Scientist: The target is a DUF6228 family protein from Streptomyces: MDEEIRVEVSRTLSLRDPVRPYPEDPTLDVTVLVDDGSLRVEKHLTTWDGDGLGAFLAARAEEFRGWDGPRAWRSLEGDLRLSAVHTGRSVRLAWELWGDLLGDTWQLTYVTEHAPGEDMRGLAADVDAFLRSC

The starting minibinder is: SESLREQMKELLEKFKEYLENHKGSEKEVKEAERMIKLLEKVIEEDEDDEEYVEKVLEYAKRILKRLQ

Computed backbone of the complex, before any changes:
Amino acid sequence: MDEEIRVEVSRTLSLRDPVRPYPEDPTLDVTVLVDDGSLRVEKHLTTWDGDGLGAFLAARAEEFRGWDGPRAWRSLEGDLRLSAVHTGRSVRLAWELWGDLLGDTWQLTYVTEHAPGEDMRGLAADVDAFLRSC
Amino acid sequence: SESLREQMKELLEKFKEYLENHKGSEKEVKEAERMIKLLEKVIEEDEDDEEYVEKVLEYAKRILKRLQ
């Protein structure tokens, strides 16, 4: 069996199923899965070569001592947004998912927590490798 | 930038024109409709992140080229 290409961001949130629908196009489709036993959301997204998500996380890892307020990232179509807050002892990532581009259906905010420094560097590296796999 | 905002409005009009003059496959129509929604959202939000806007413009240009 072939190895499944994915990143376990936390026990309950993962990135998976990278696909390039057009070979000469930077479009890279990615799936975000949230599954904690009581909630299951599978959101399919279009990105522009990953929209710099790996670099965004790497920058947060470099800021391991802390920063003020949130740092924001968003996918190409804005239906995935990320807010990173340094709480002093952890980095909290709020994963905001939207059912459609105008927000007329549903939205979900799901939080993952990571130790600053090494854990954030590992996450950034894993996400970067994932986005480069396809 | 005012130039980037104008480019978004030009593309928005081209996608609307596509829908008025062309009845492509269901997939192509939905793709054009999605692009209209995206462009309208970015214009309405008066987005000042030029790097993001340039990315959206490049994406929209490529979609339009495929539809034609």

All structures and outcomes here are computed predictions, not measurements of binding.

What happens with serine in place of the binder's Leu38, which rests against the target's Glu77 from helix 2?

Colleague: That design scores far below the parent. Serine only grazes the target's Glu77 and Leu101, and the binder's Arg34 leaves Leu101. New hydrogen bonds elsewhere apparently cannot replace leucine's nonpolar bulk.

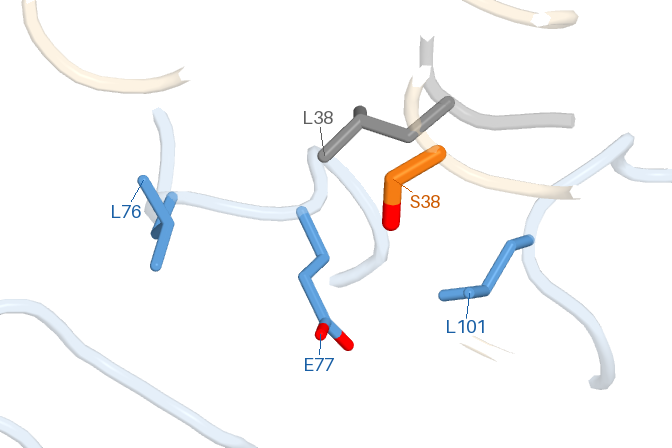
Serine in place of Leu38 near the target's Glu77 and Leu101, with the old side chain gray, the new one orange and target residues blue. Each close-up shows one of several predicted models, with close polar atoms joined by dashes; the discussion ignores those that don't recur across predictions.

Scientist: And isoleucine in place of Leu38, with arginine in place of Lys37, which skims the target's Leu102?

Colleague: It comes out far behind in the prediction. Arg37 reaches Leu102 and Ile38 still meets Glu77, but the binder's Arg34 and Tyr59 lose packing. Isoleucine's branching may fit poorly, though either mutation could be responsible.

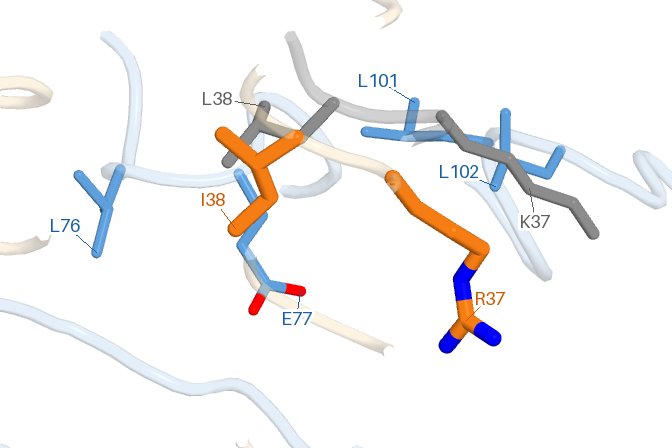
Isoleucine in place of Leu38 and arginine in place of Lys37, near the target's Glu77, Leu101 and Leu102.

Scientist: In helix 3, Tyr52 lies against the target's Arg74 and Leu76, hydrogen-bonding to Leu76's backbone. Tyr59 covers the target's Thr46, Trp48, Leu76 and Glu77, hydrogen-bonding to Glu77. What about phenylalanine in place of Tyr52 and histidine in place of Tyr59?

Colleague: The pair scores far below the parent. Phe52, lacking a hydroxyl, loses the backbone bond. His59 keeps its bond but packs less widely, and the binder's Lys55 loses the target's Trp48 and Asp51. Both tyrosines may matter.

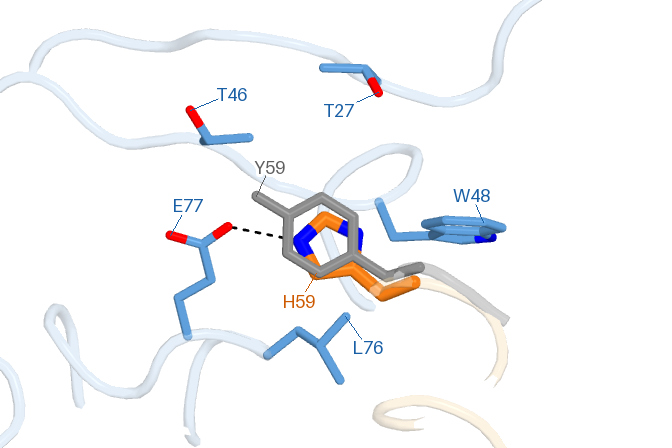
Histidine in place of Tyr59, near the target's Thr46, Trp48, Leu76 and Glu77.

Scientist: Take glutamate in place of Asp49, a loop residue brushing the target's Arg74, and glutamate in place of Arg66, which leans on the target's Tyr22.

Colleague: That comes out behind. Glu49 gains a salt bridge to Arg74, but Glu66 hardly reaches Tyr22. A negative charge near the target's Asp25 is probably unwelcome.

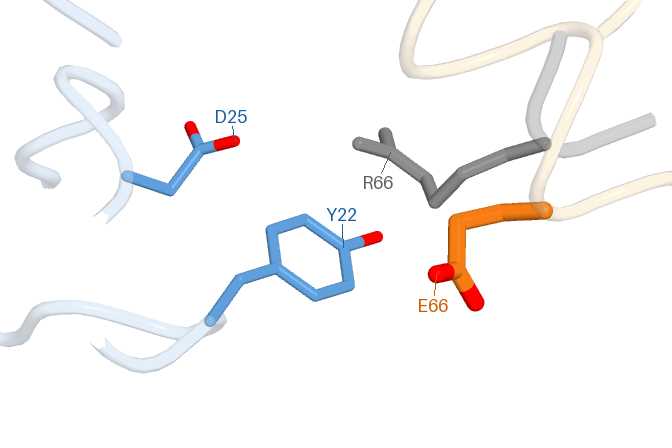
Glutamate in place of Arg66, near the target's Tyr22 and Asp25.

Scientist: How about phenylalanine in place of Leu38 and leucine in place of Arg66, beside the target's Glu77 and Tyr22 respectively?

Colleague: The design scores below the parent. Both contacts persist, so they don't explain the drop.

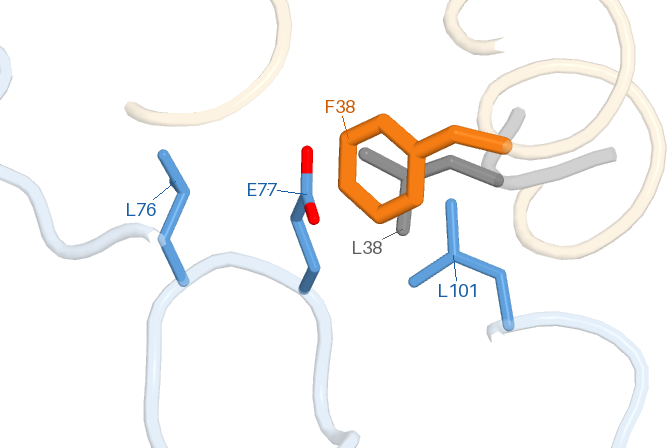
Phenylalanine in place of Leu38, near the target's Leu76, Glu77 and Leu101.

Scientist: And just phenylalanine in place of Arg66, against the target's Tyr22?

Colleague: Far behind in the prediction. The ring touches both Tyr22 and Asp25, but is uncharged. This isolated mutation suggests that arginine's positive charge matters here.

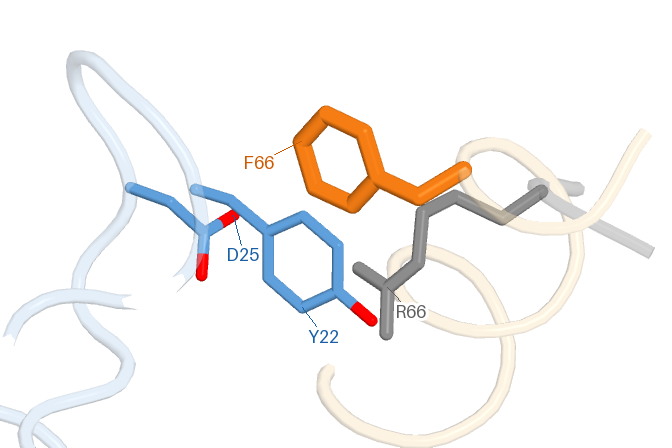
Phenylalanine in place of Arg66, near the target's Tyr22 and Asp25.

Scientist: Glu45 grazes the target's Arg74, and Glu47 forms a salt bridge with it. What of proline in place of Glu45 and aspartate in place of Glu47?

Colleague: It scores about level, so the parent stays. Pro45 makes no lasting contact, while Asp47 keeps the bridge. Either acid seems to serve in this loop.

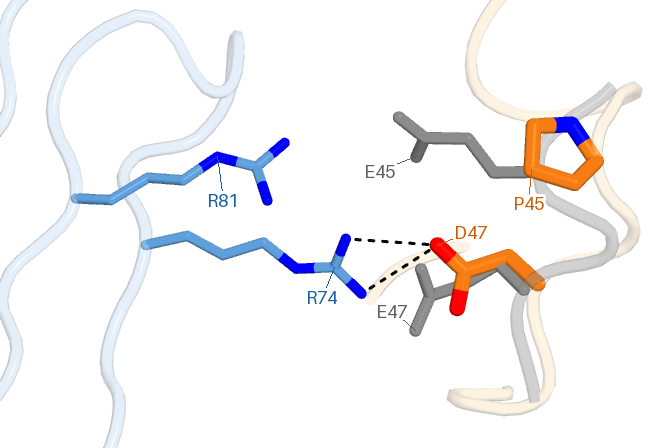
Aspartate in place of Glu47 and proline in place of Glu45, near the target's Arg74 and Arg81.

Scientist: Lys41 hydrogen-bonds to the backbone of the target's Leu101, near the similarly charged Arg81. Suppose we have tryptophan in place of Lys41, plus leucine in place of Tyr59, the ring over the target's Thr46, Trp48, Leu76 and Glu77.

Colleague: That scores far below the parent. Trp41 meets the target's Arg74, Leu101 and Leu102 but loses the backbone bond. Leu59 gives up Thr46 and Glu77, and the binder's Lys55 again loses Trp48 and Asp51. These losses likely outweigh the new packing.

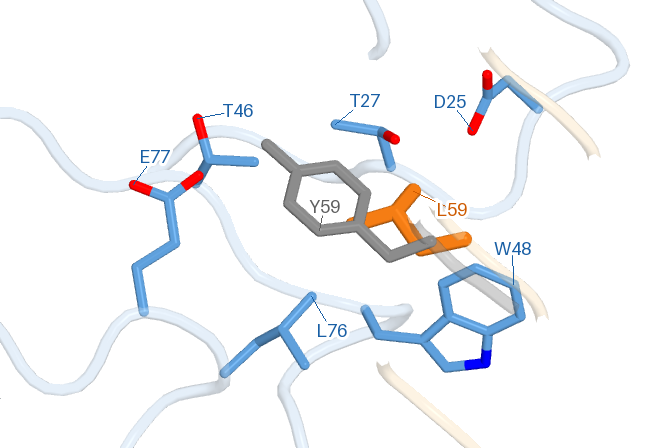
Leucine in place of Tyr59, near the target's Thr46, Trp48, Leu76 and Glu77.

Scientist: What about valine in place of Lys37, which only skims the target's Leu102?

Colleague: It comes out ahead and becomes the parent. Val37 nestles against the target's Leu101 and Leu102, whose nonpolar side chains probably prefer a compact, uncharged neighbor.

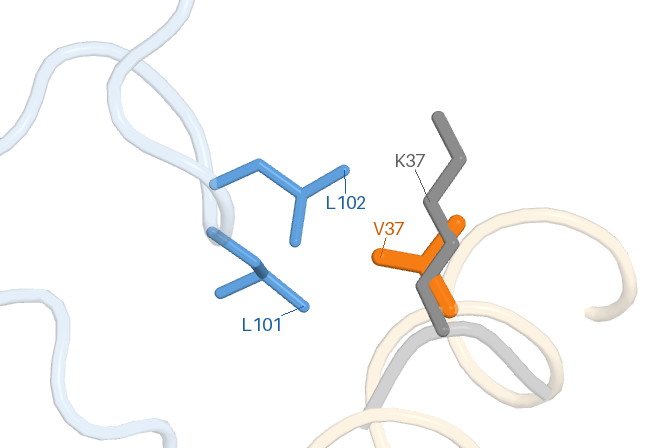
Valine in place of Lys37, near the target's Leu101 and Leu102.

Scientist: In this parent, Asp46 pairs with the target's Arg74, and Arg66 with the target's Asp25 while touching Tyr22. What about valine in place of Asp46 and asparagine in place of Arg66?

Colleague: The prediction puts it far behind. Neither new residue holds a steady contact, and the lost salt bridges are the likely cost.

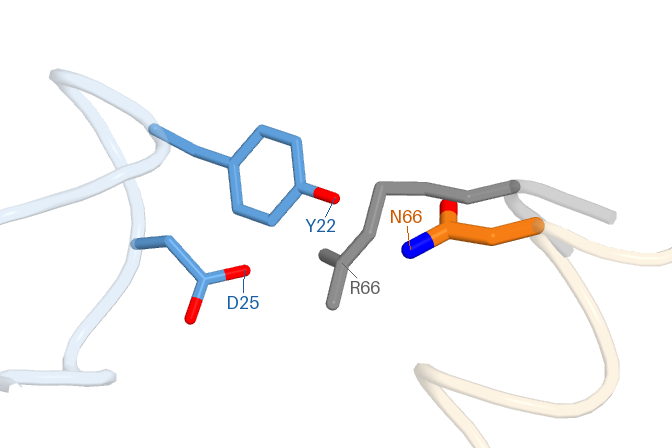
Asparagine in place of Arg66, near the target's Tyr22 and Asp25.

Scientist: And tryptophan in place of Leu38, by the target's Glu77, with asparagine in place of Asp46, the partner of its Arg74?

Colleague: That scores below the parent. Trp38 spreads over the target's Leu76, Glu77 and Leu101, but the binder's Val37 loses Leu101 and Asn46 cannot keep the salt bridge. Crowding or the missing charge could be responsible.

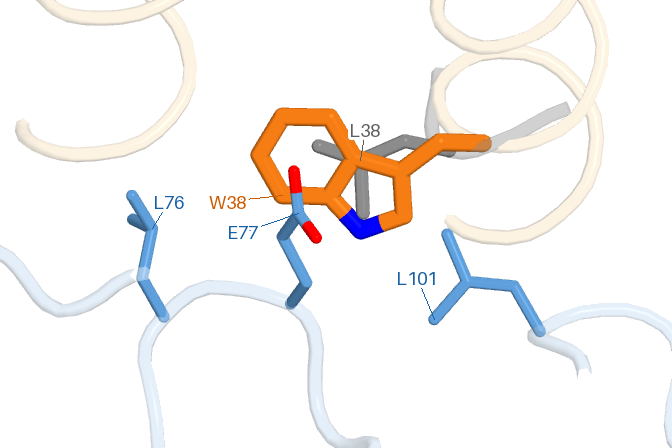
Tryptophan in place of Leu38, near the target's Leu76, Glu77 and Leu101.

Scientist: Consider glycine in place of Lys41, which bonds to the target's Leu101 backbone, and glutamine in place of Arg66, which engages its Tyr22 and Asp25.

Colleague: It comes out behind. Gly41 loses contact and may loosen the helix. Gln66 keeps Tyr22 but not the salt bridge, which may also count.

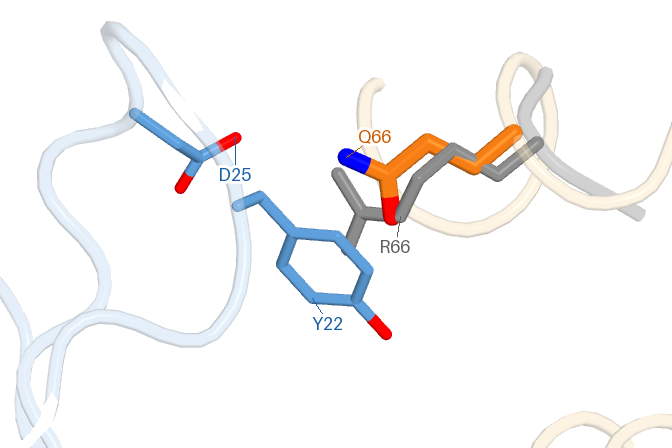
Glutamine in place of Arg66, near the target's Tyr22 and Asp25.

Scientist: Arg34 now touches the target's Leu101 and bridges to its Glu77 and Asp79, near its positive Lys43. What about asparagine in place of Arg34, with leucine in place of Tyr59, another partner of Glu77?

Colleague: It scores far below the parent, with no reliable placement of the binder to read contacts from. Removing both polar links to Glu77 may be too much.

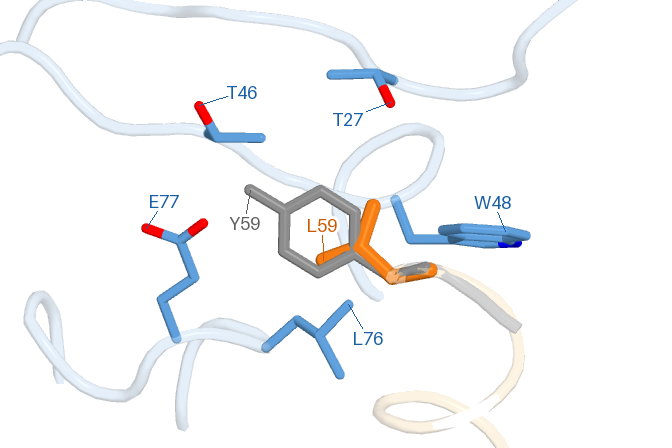
Leucine in place of Tyr59, with the target's Thr46, Trp48, Leu76 and Glu77.

Scientist: How about asparagine in place of Glu58, against the target's Trp48, and methionine in place of Arg66, by its Tyr22 and Asp25?

Colleague: Far behind in the prediction. Both still touch those partners, but the Asp25 salt bridge goes, and the binder's Arg34 leaves the target's Leu101. Again, packing at position 66 seems a poor substitute for charge.

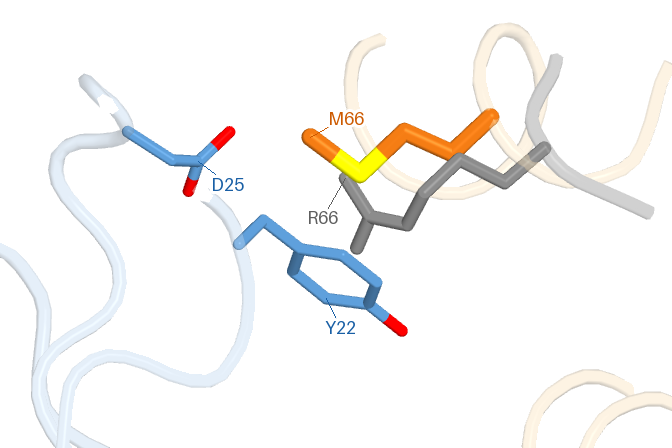
Methionine in place of Arg66, near the target's Tyr22 and Asp25.

Scientist: Leu38 and Tyr59 both meet the target's Glu77. What happens with valine in place of Leu38 and methionine in place of Tyr59?

Colleague: The design scores far below the parent. Val38 keeps Glu77, but Met59 holds only the target's Trp48 and Leu76, and the binder's Lys55 loses Trp48 and Asp51. A flexible chain probably cannot cover what the ring does.

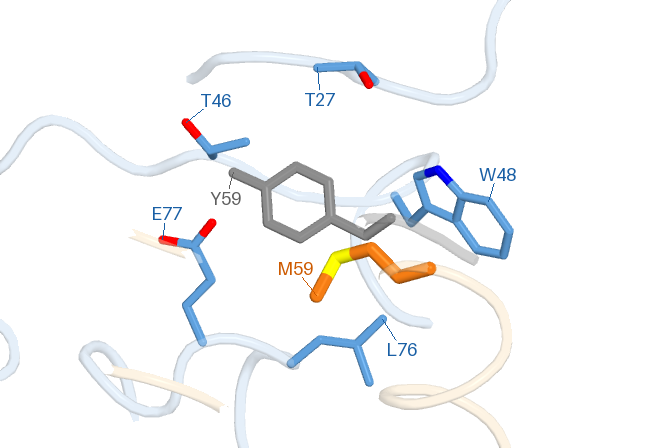
Methionine in place of Tyr59, near the target's Thr46, Trp48, Leu76 and Glu77.

Scientist: And valine in place of Leu38 with phenylalanine in place of Tyr59, changing the same neighbors of Glu77?

Colleague: That comes out behind, though less so. Phe59 retains the target's Thr46, Trp48 and Leu76, and the binder's Lys55 keeps its contacts. With valine in both designs, the ring appears to help. The remaining deficit could reflect the missing hydroxyl bond to Glu77, or the valine.

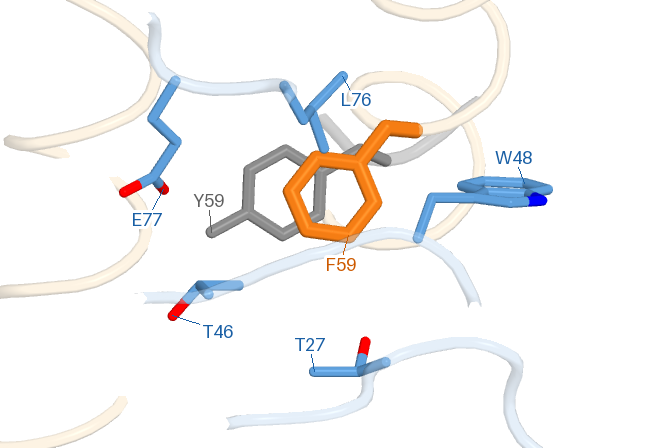
Phenylalanine in place of Tyr59, near the target's Thr46, Trp48, Leu76 and Glu77.

Scientist: What about lysine in place of Arg34, which engages the target's Glu77, Asp79 and Leu101, and alanine in place of Glu58, against its Trp48?

Colleague: This scores above the parent and replaces it. Lys34 drops Asp79 but keeps the Glu77 bridge, lies along the target's Leu101 and Leu102, and avoids its Lys43. Ala58 still touches Trp48 and favors a helix. Either mutation could supply the gain.

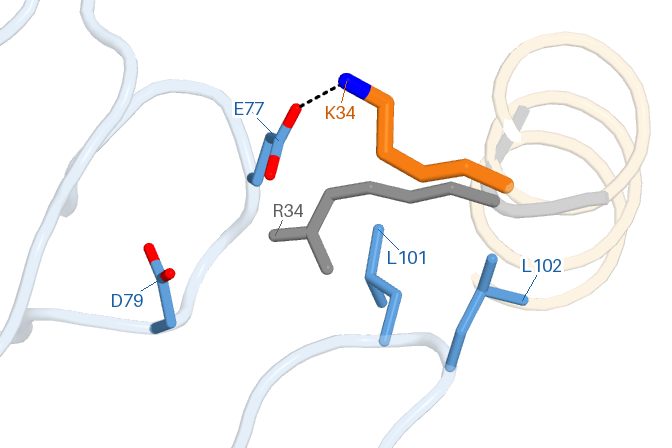
Lysine in place of Arg34, near the target's Glu77, Asp79, Leu101 and Leu102.

Scientist: Lys30 brushes the target's Leu102, and Glu33 rests on it. What of tyrosine in place of Lys30 and lysine in place of Glu33?

Colleague: The prediction is essentially unchanged, and the parent stays. Both new residues contact Leu102, as does the binder's Val37, so extra packing here seems to add little.

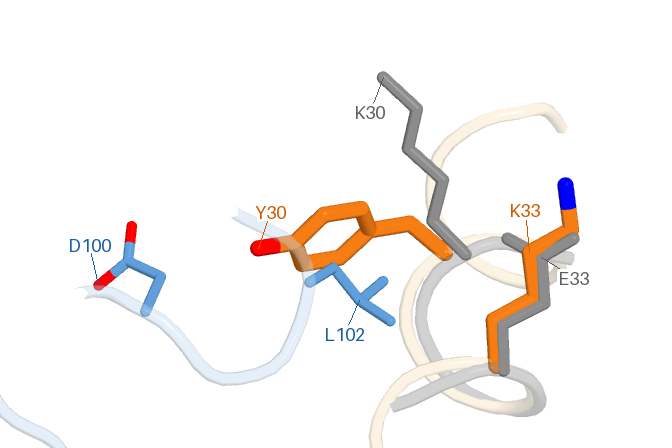
Tyrosine in place of Lys30 and lysine in place of Glu33, near the target's Asp100 and Leu102.

Scientist: And proline in place of Lys23 with aspartate in place of Glu47, loop residues that currently have no steady target contact?

Colleague: It scores about even, and neither is kept. Pro23 makes no lasting contact, while Asp47 takes over the target's Arg74 from the binder's Asp46, apparently an even trade.

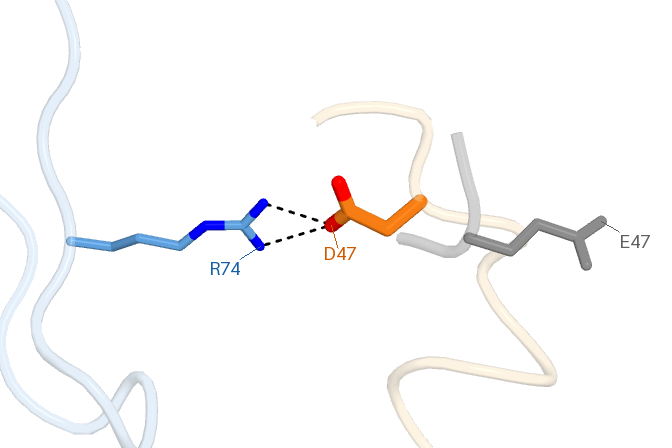
Aspartate in place of Glu47, near the target's Arg74.

Scientist: Which design is best overall?

Colleague: The one with lysine in place of Arg34, valine in place of Lys37 and alanine in place of Glu58. It scores far above the start, with a confidently predicted interface: SESLREQMKELLEKFKEYLENHKGSEKEVKEAEKMIVLLEKVIEEDEDDEEYVEKVLAYAKRILKRLQ

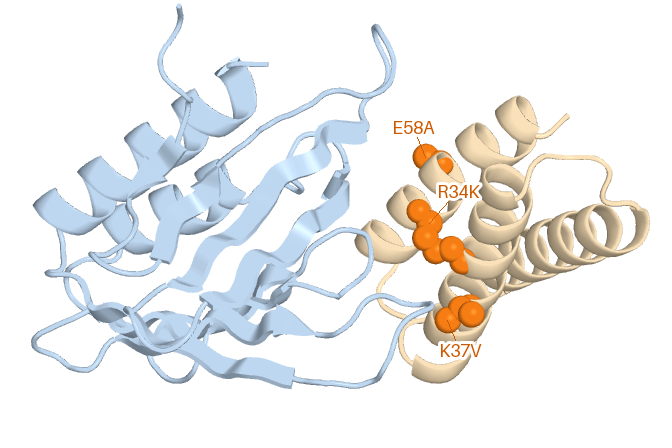
The final complex, with the target pale blue, the binder pale orange and side chains that differ from the start as orange spheres.

Scientist: What does this target want from a binder?

Colleague: On binder helix 3, the predictions favor tyrosines at 52 and 59, combining ring packing around the target's Leu76 with hydrogen bonds. Lys55 accompanies them, pairing with the target's Asp51, and alanine suffices at 58. Position 66 favors arginine, beside the target's Tyr22 and Asp25.

On helix 2, they favor lysine at 34 for the target's Glu77, with valine at 37 and leucine at 38 against its Leu101. The following binder loop should offer an acid to the target's Arg74, though its exact position seems flexible.

Avoid neutral or acidic residues at 66, losing the tyrosine at 59, and shrinking or enlarging Leu38. Much of that evidence comes from paired mutations, but it suggests that added contacts seldom repay a lost salt bridge or hydrogen bond.